# Recognition of ribosomal protein uL29 by a minibinder

The target was large ribosomal subunit protein uL29 from Gammaproteobacteria.

Target sequence: MKKAEIKALTEKTVDELQAQLLELKESQFKLRIRHKTGQLEQTHEVREVRRDIARIKHALGAKTQVS

Starting binder: RRARKLKKLLKEYAILILSASDLESAIDSGDDSVVDAVDDTLEDLMDLVDEIVEVIAEDESEETKAALTSMLEKAVSTFFSLQRRARRKFS

A model of the two together, with the target as the first chain:
């Protein structure tokens, strides 16, 4: 995810972040399957998706932690 | 040893298939509060798939491999079915 896209996460709604999280979970699963079967050529993609998911979850936590 | 691992795997499989089914029904009923549970279940399904693949590689029995392969196919289809329903609801 590009630096500008990361900054834009703070502007997204909870619904938008949740939809993006689900898209990333699908991508993560496809990559994990390809990695497990020895067919993933660019292994950095697994790390990048994992980081993107963490960024989305962090942004969601910031929006839902209102006491 | 292997029987205990397989029994544990079958138990996890059954729990996750039922949980996914329940979450799909909740989504279809318009329950918006289940996104965290969906995310957790999708993660657990990914972990289950990894475990099934490892056990298949270790097992010498064709009967056991056939059963595990069926479970693997169901777990994969369940993942995508749940993810697709949730995505449509929250997009």
């Amino acid at each position: 995810m590009k630096k500008a896209e990361i900054k834009a996460l703070t502007e997204k709604t909870v619904d938008e972040l949740q939809a993006q999280l689900l898209e990333l979970k699908e991508s993560q699963f496809k990559l994990r399957i390809r990695h497990k079967t020895g067919q993933l050529e660019q292994t950095h993609e697994v790390r990048e998706v994992r980081r993107d998911i963490a960024r989305i979850k962090h942004a969601l936590g910031a929006k839902t932690q209102v006491s | 040893r292997r029987a205990r691992k397989l029994k544990k795997l079958l138990k996890e499989y059954a729990i996750l298939i039922l949980s996914a089914s329940d979450l799909e029904s909740a989504i279809d009923s318009g329950d918006d509060s289940v996104v965290d549970a969906v995310d957790d279940t999708l993660e657990d399904l990914m972990d289950l798939v990894d475990e099934i693949v490892e056990v298949i590689a270790e097992d010498e029995s064709e009967e056991t491999k056939a059963a595990l392969t069926s479970m693997l196919e169901k777990a994969v289809s369940t993942f995508f079915s749940l993810q697709r329903r949730a995505r449509r609801k929250f997009s």

However plausible they seem, the structures and binding effects described here were computed, not measured.

## Helices 2 and 3 of the binder

Once the binder acquired F80Y and Q83L, its complex with the target was predicted to be more stable. On helix 3, Gln83 had hydrogen-bonded to the backbone of the target's Leu22; Leu83 instead rested against that leucine and kept contact with Glu26, plausibly a better match for a nonpolar surface. Tyr80 held on to the target's Glu26 and Phe29 but left Lys30. Both swaps were carried forward, with their separate contributions unknown.

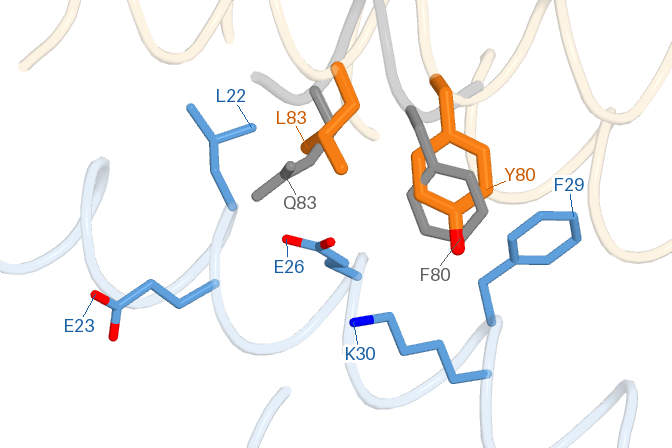
F80Y and Q83L, with old side chains in gray, new ones in orange, and the target's Leu22, Glu23, Glu26, Phe29 and Lys30 in blue. Dashes in these pictures mark polar contacts in a single prediction; a bond that most other predictions lack is treated as absent in the text.

The thing to know about E43D, M46R and Y80R was that together they greatly weakened the predicted interaction. This mutant could not be placed reliably on the target. The binder's Met46 and Tyr80 had both lain against the target's Phe29, so the arginines presumably brought charge onto a hydrophobic patch, with Arg46 also facing the like-charged Arg32 of the target.

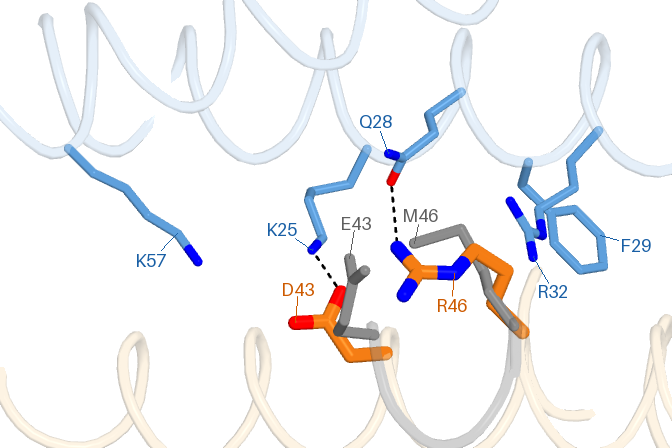
M46R and E43D with the target's Lys25, Gln28, Phe29, Arg32 and Lys57.

When the binder carried E43D, L72Y and R87K, its predicted affinity rose. The shorter Asp43 on helix 2 kept its salt bridge to the target's Lys25 but no longer reached Arg32. On helix 3, Lys87 preserved the arginine's pairing with the target's Glu23 and Glu26 and lay closer against Glu23, while Tyr72 just grazed the target's Ile33. These modest shifts did not single out a cause. All three swaps joined the best design so far.

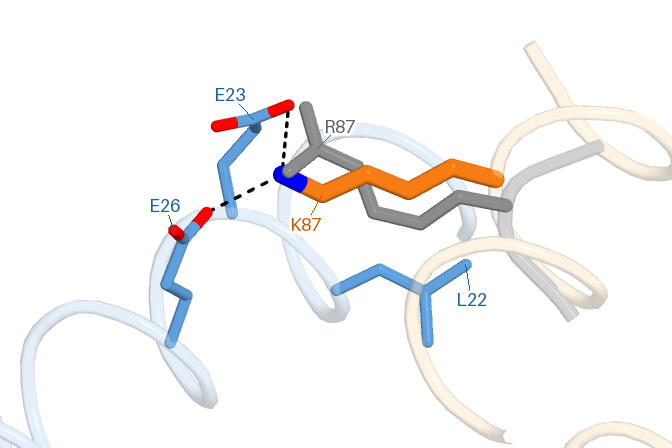
R87K with the target's Leu22, Glu23 and Glu26.

## The flanks of the contact surface

With D50E and F90H, the binder appeared in the model to bind less tightly, and it adopted a different pose. Asp50 on helix 2 had formed a salt bridge with the target's Arg32; the longer Glu50 paired with Lys36 instead. Near the end of helix 3, the more polar His90 lost the contact Phe90 had made with the target's Leu22. Either loss could have unsettled the pose.

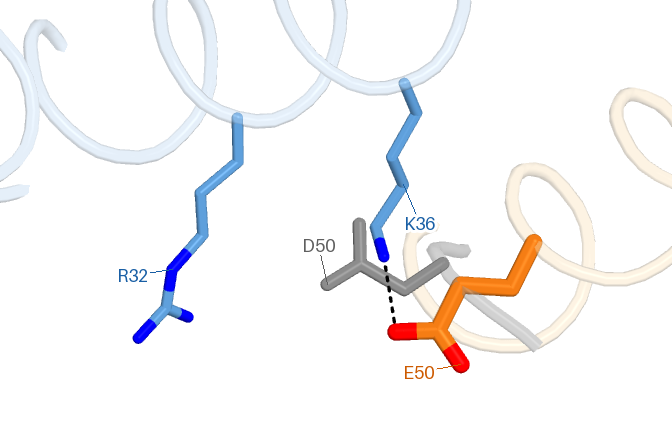
D50E with the target's Arg32 and Lys36.

Owing to D43E and Y80F, the modelled complex weakened. Both swaps restored starting residues, yet the binder docked differently. Glu43 lost the salt bridge to the target's Lys25 and only brushed Phe29 and Arg32, while Phe80 lay against the target's Lys25, Glu26 and Phe29. This suggested that Asp43, Tyr80 or both helped to set the orientation.

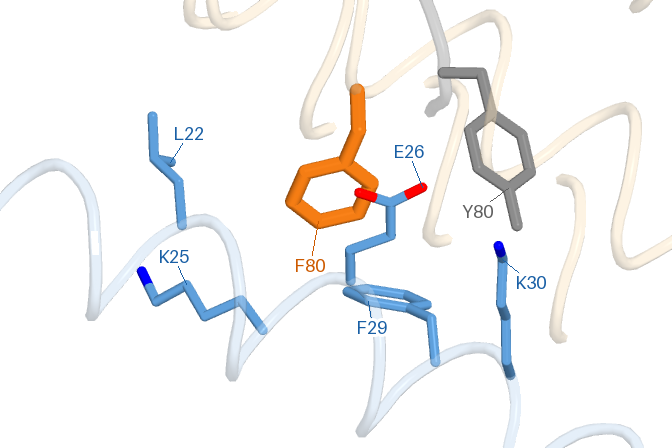
Y80F with the target's Leu22, Lys25, Glu26, Phe29 and Lys30.

The V53Y and F79E mutant was dropped, as it was predicted to bind worse. Glu79 on helix 3 still touched the target's Phe29 and gained a salt bridge to Arg32, but the binder's Asp47 lost its own bridge to that arginine, and its Met46 and Val49 came away from Phe29. Tyr53 kept only a glancing contact with the target's Lys36. The new ion pair seemed a poor exchange for nonpolar cover of Phe29.

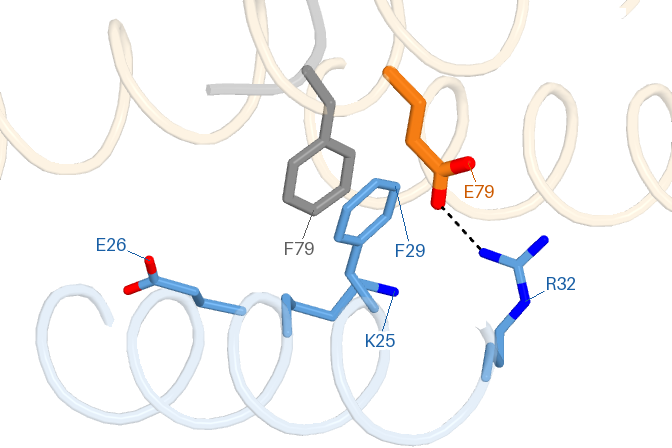
F79E with the target's Lys25, Glu26, Phe29 and Arg32.

## The binder's amino terminus and helix 1

Given R1S and S19R, the binder was expected to form a more stable complex. Neither position made lasting contact with the target before or after, so the contacts offered no direct explanation. Elsewhere, the binder's Ser91 settled against the target's Ala19, and its Asp32 was no longer near the target's Asp15, perhaps easing repulsion. Its Val35 and Leu42 lost contact with the target's Gln18 and Lys25, respectively. Both swaps were kept in the best design so far.

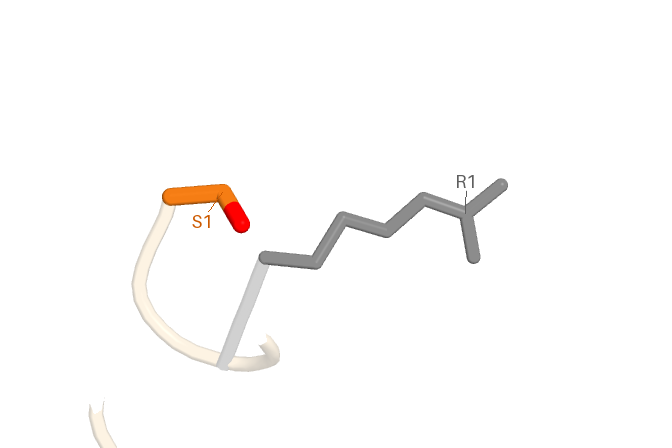
R1S, with no target residue near enough to be drawn.

## Around the target's Phe29 and Arg32

The notable thing about D50N and F79H was how sharply they weakened the computed interaction. Asn50 resembled aspartate in shape but lacked its charge, and the salt bridge to the target's Arg32 dwindled to a faint touch. His79 still met the target's Phe29, though with a smaller, more polar ring. The binder's Val49 lost the target's Phe29 and Ile33, and Val53 lost Lys36, suggesting that this end of helix 2 had loosened.

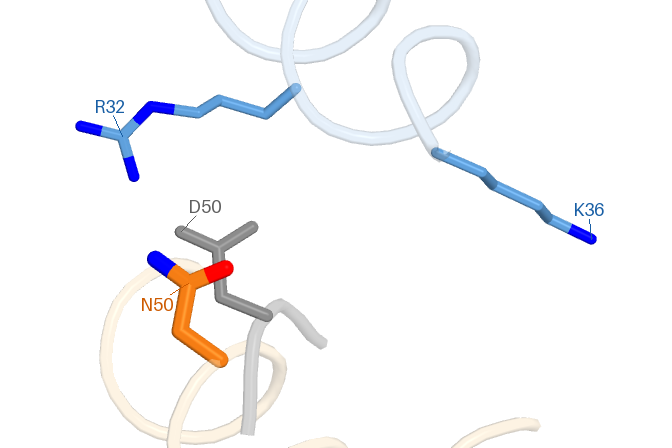
D50N with the target's Arg32 and Lys36.

When the binder bore M46W and V76L, its predicted affinity fell steeply. Both larger residues still reached the target's Phe29, but Trp46 lost methionine's contact with the target's Gln28, and the pose shifted. The salt bridge from the binder's Asp47 to the target's Arg32 also broke. The space around Phe29 probably could not take so much added bulk.

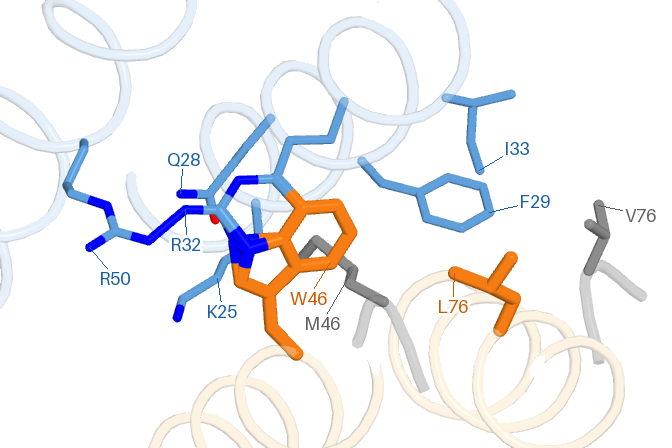
M46W and V76L with the target's Lys25, Gln28, Phe29, Arg32, Ile33 and Arg50.

## Binder positions 87 and 46

With L83F and K87L, the binder was predicted to hold the target far less tightly, and no dependable docking emerged. Leu83 had fitted against the target's Leu22 and Glu26, where a rigid ring may have been too large. Leu87 could not reproduce lysine's salt bridges to the target's Glu23 and Glu26.

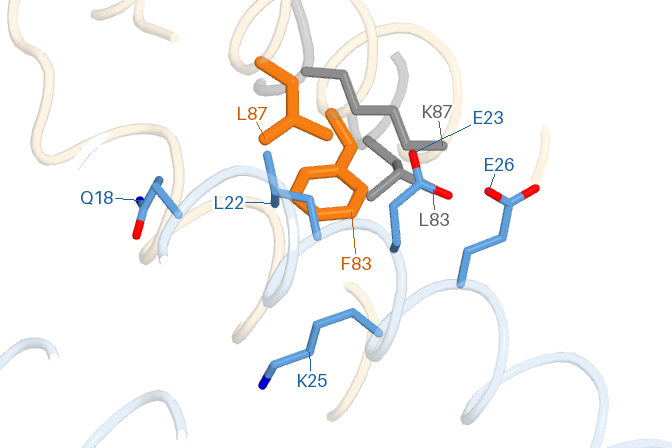
K87L and L83F, laid onto the earlier design's pose, with the target's Gln18, Leu22, Glu23, Lys25 and Glu26.

As a result of M46E, E60L and K87R, the modelled complex weakened greatly. The contacts looked attractive: Glu46 hydrogen-bonded to the target's Gln28 and paired with Arg32, while Arg87 kept the salt bridges to the target's Glu23 and Glu26. Loop position 60 stayed out of contact. One possible cost, invisible in those contacts, was stripping water from a carboxylate to set it against the target's Phe29.

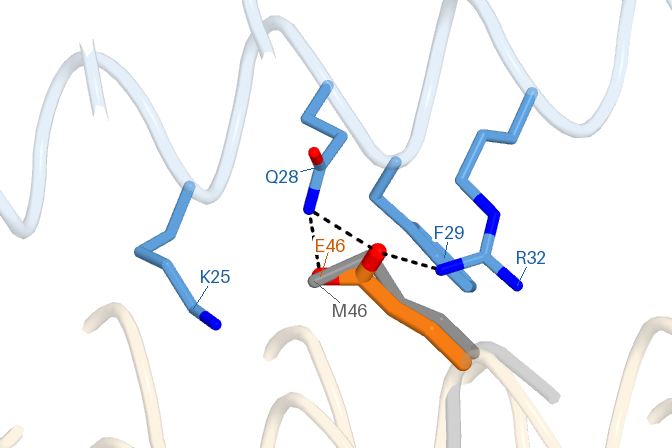
M46E with the target's Lys25, Gln28, Phe29 and Arg32.

The M46T and K87H mutant brought neither gain nor loss in predicted binding and was not adopted. The small, uncharged Thr46 gave up the target's Gln28 but still touched Phe29 and Arg32. His87 stayed on the target's Leu22 without any salt bridge, while the binder's Asp50 gained one to the target's Lys36. The ion pairs of Lys87 thus seemed dispensable here, which cast more suspicion on Phe83 in the L83F and K87L mutant.

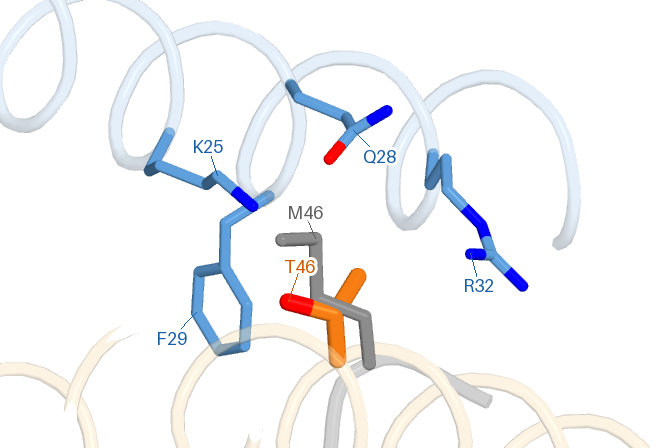
M46T with the target's Lys25, Gln28, Phe29 and Arg32.

## The acidic face of helix 2 and its neighbors

After the binder acquired D39Y and Y80S, the complex was predicted to be much less stable. Asp39 had formed salt bridges with the target's Lys25 and Lys57; Tyr39 traded them for a hydrogen bond to Gln18 and contact with Leu21 and Leu22. Ser80 made no steady contact, apparently too short to replace a ring on the target's Glu26 and Phe29.

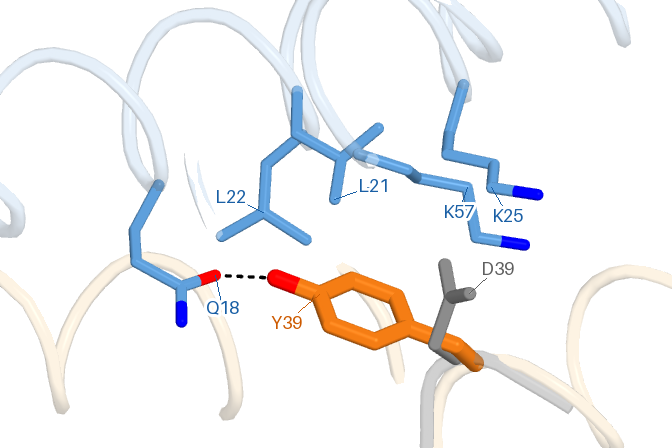
D39Y with the target's Gln18, Leu21, Leu22, Lys25 and Lys57.

The main point about D50E, V76L and A86K was that they weakened the modelled interaction. Glu50 kept the bridge to the target's Arg32 but left Lys36, and Leu76 remained on the target's Phe29. Lys86 stayed against the target's Leu22 and added a hydrogen bond to Gln18. However, the binder's Asp39 lost its bridges to the target's Lys25 and Lys57, perhaps because the longer side chains altered the fit.

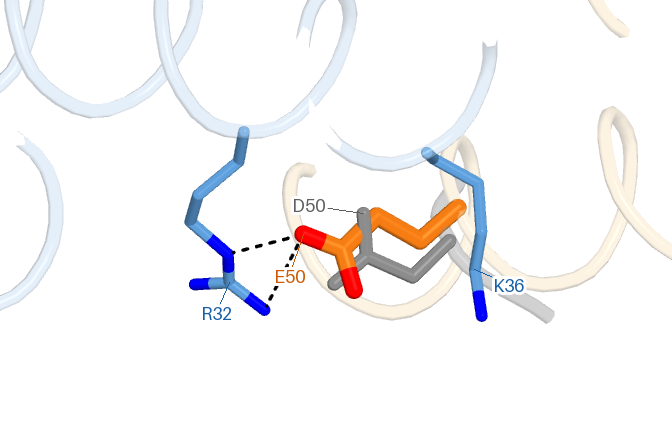
D50E with the target's Arg32 and Lys36.

When the binder carried D39S, L42M and D50E, its expected affinity fell. Ser39 offered a hydrogen bond to the target's Lys25 in place of aspartate's salt bridges, and Met42 came to lie along that lysine. Glu50 again paired with the target's Arg32. Lost charge at position 39 may have mattered, although Glu50 had now appeared in three mutants predicted to be weaker.

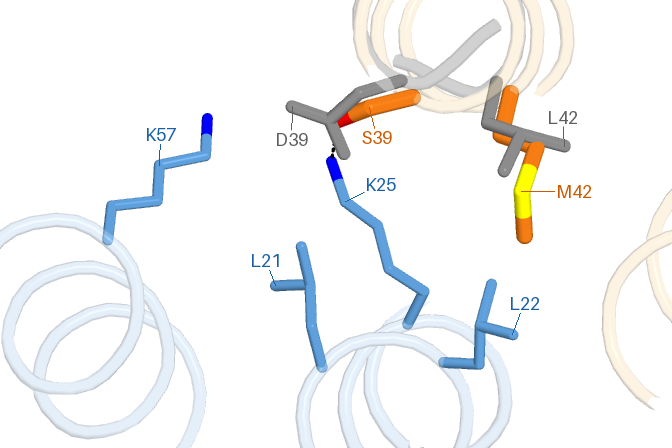
D39S and L42M with the target's Leu21, Leu22, Lys25 and Lys57.

With D39E, D50L and Y80L, the binder appeared in the prediction to bind far less tightly, and its pose shifted. Leu50 spread over the target's Phe29, Arg32, Ile33 and Lys36, but neither it nor the binder's Asp47 formed a salt bridge with Arg32. Glu39 hardly reached the target's Lys25, and Leu80 moved from the target's Phe29 toward Leu22. The added nonpolar contact seemed unable to replace these anchors.

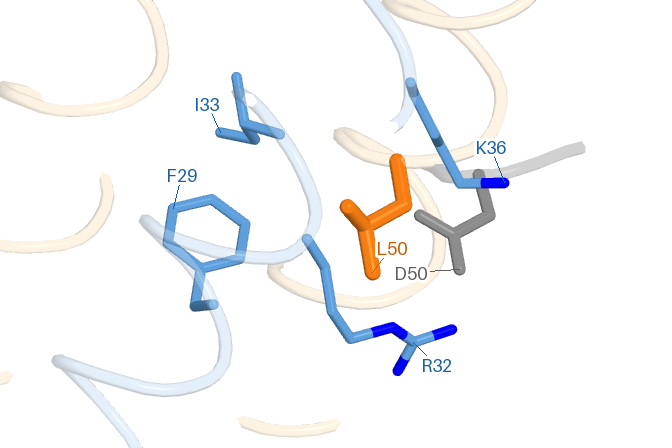
D50L with the target's Phe29, Arg32, Ile33 and Lys36.

Following D39Q and V53Y, the modelled complex stayed about as stable as before, and the swaps were not retained. Gln39 replaced the salt bridges with hydrogen bonds to the target's Gln18 and Lys25 and lay against Leu21 and Leu22. The binder's Asp43 took over the pairing with the target's Lys57, so charge at position 39 seemed replaceable. Tyr53 touched the target's Lys36 and Thr37; its tolerance here pointed toward F79E as the likelier burden in their earlier pairing.

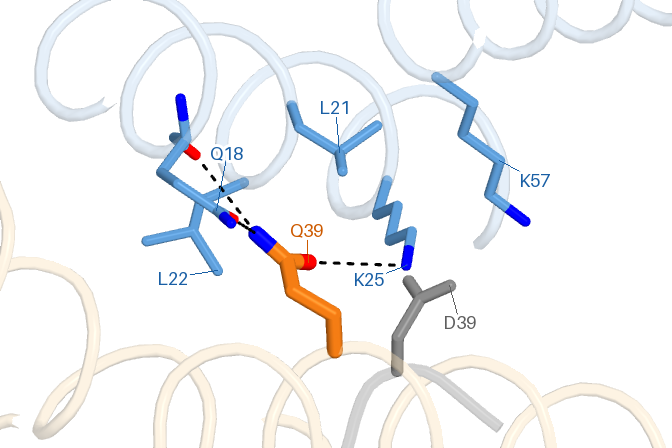
D39Q with the target's Gln18, Leu21, Leu22, Lys25 and Lys57.

## Along helix 3 and across to helix 2

The D47E, Y72N and F90V mutant was set aside, with binding predicted to be worse. Glu47 preserved the salt bridge to the target's Arg32, and Asn72 lost tyrosine's light touch on the target's Ile33. Val90 settled against the target's Gln18 and Ala19, while the binder's Ser91 lost Ala19. These small changes did not clearly explain the decline.

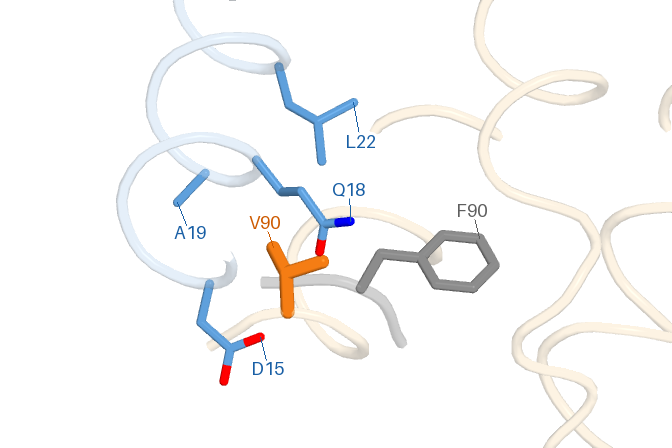
F90V with the target's Asp15, Gln18, Ala19 and Leu22.

Once the binder took on D43Q and V76F, the complex was predicted to be far less stable, with no trustworthy pose. Neutral Gln43 could not form aspartate's salt bridge to the target's Lys25, and Phe76 probably crowded the target's Phe29, against which valine had fitted. Either swap could have been responsible.

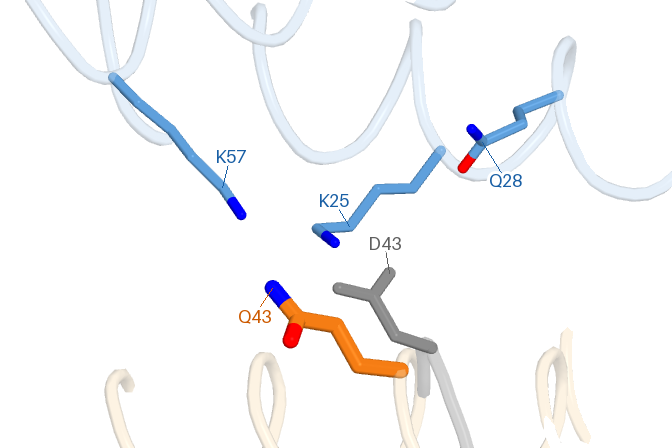
D43Q with the target's Lys25, Gln28 and Lys57.

## What the target asked of a binder

The best design overall carried R1S, S19R, E43D, L72Y, F80Y, Q83L and R87K. Its modelled interface was confident, and it was predicted to bind far better than the starting binder.

Final binder: SRARKLKKLLKEYAILILRASDLESAIDSGDDSVVDAVDDTLDDLMDLVDEIVEVIAEDESEETKAALTSMYEKAVSTFYSLLRRAKRKFS

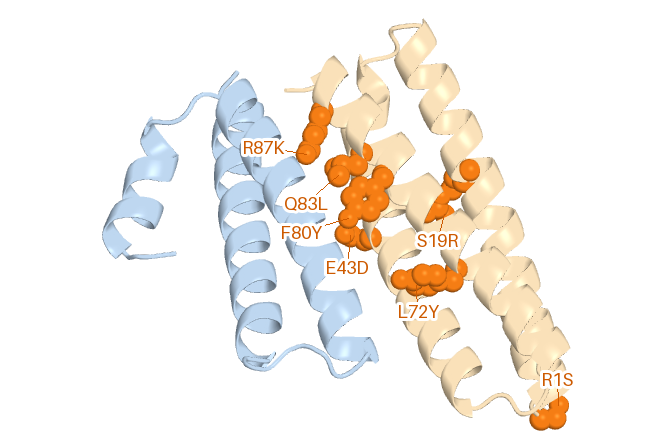
The whole final complex, with the target in pale blue, the binder in pale orange and the side chains that differ from the start as orange spheres.

Because swaps always came in groups, preferences at single positions remained inferences. The predictions favored a snug, uncharged cradle for the target's Phe29, built from the binder's Met46, Val49, Val76, Phe79 and Tyr80. Threonine was tolerated at position 46, and an aromatic ring suited position 80. The target's Leu22 was best met by the binder's Leu83 and Ala86, with Lys87 alongside reaching the target's Glu23 and Glu26, although histidine could stand in there.

Along helix 2, the predictions favored aspartates facing the target's basic residues: Asp39 and Asp43 toward Lys25, and Asp47 and Asp50 toward Arg32. Glutamine was tolerated at position 39, whereas every mutant that replaced Asp50 fared worse, even when the charge was kept.

The predictions argued against placing charges beside the target's Phe29, adding bulk at binder positions 46, 76 and 83, removing the ring at 80, or trading the salt bridges to the target's Arg32 for nonpolar contact.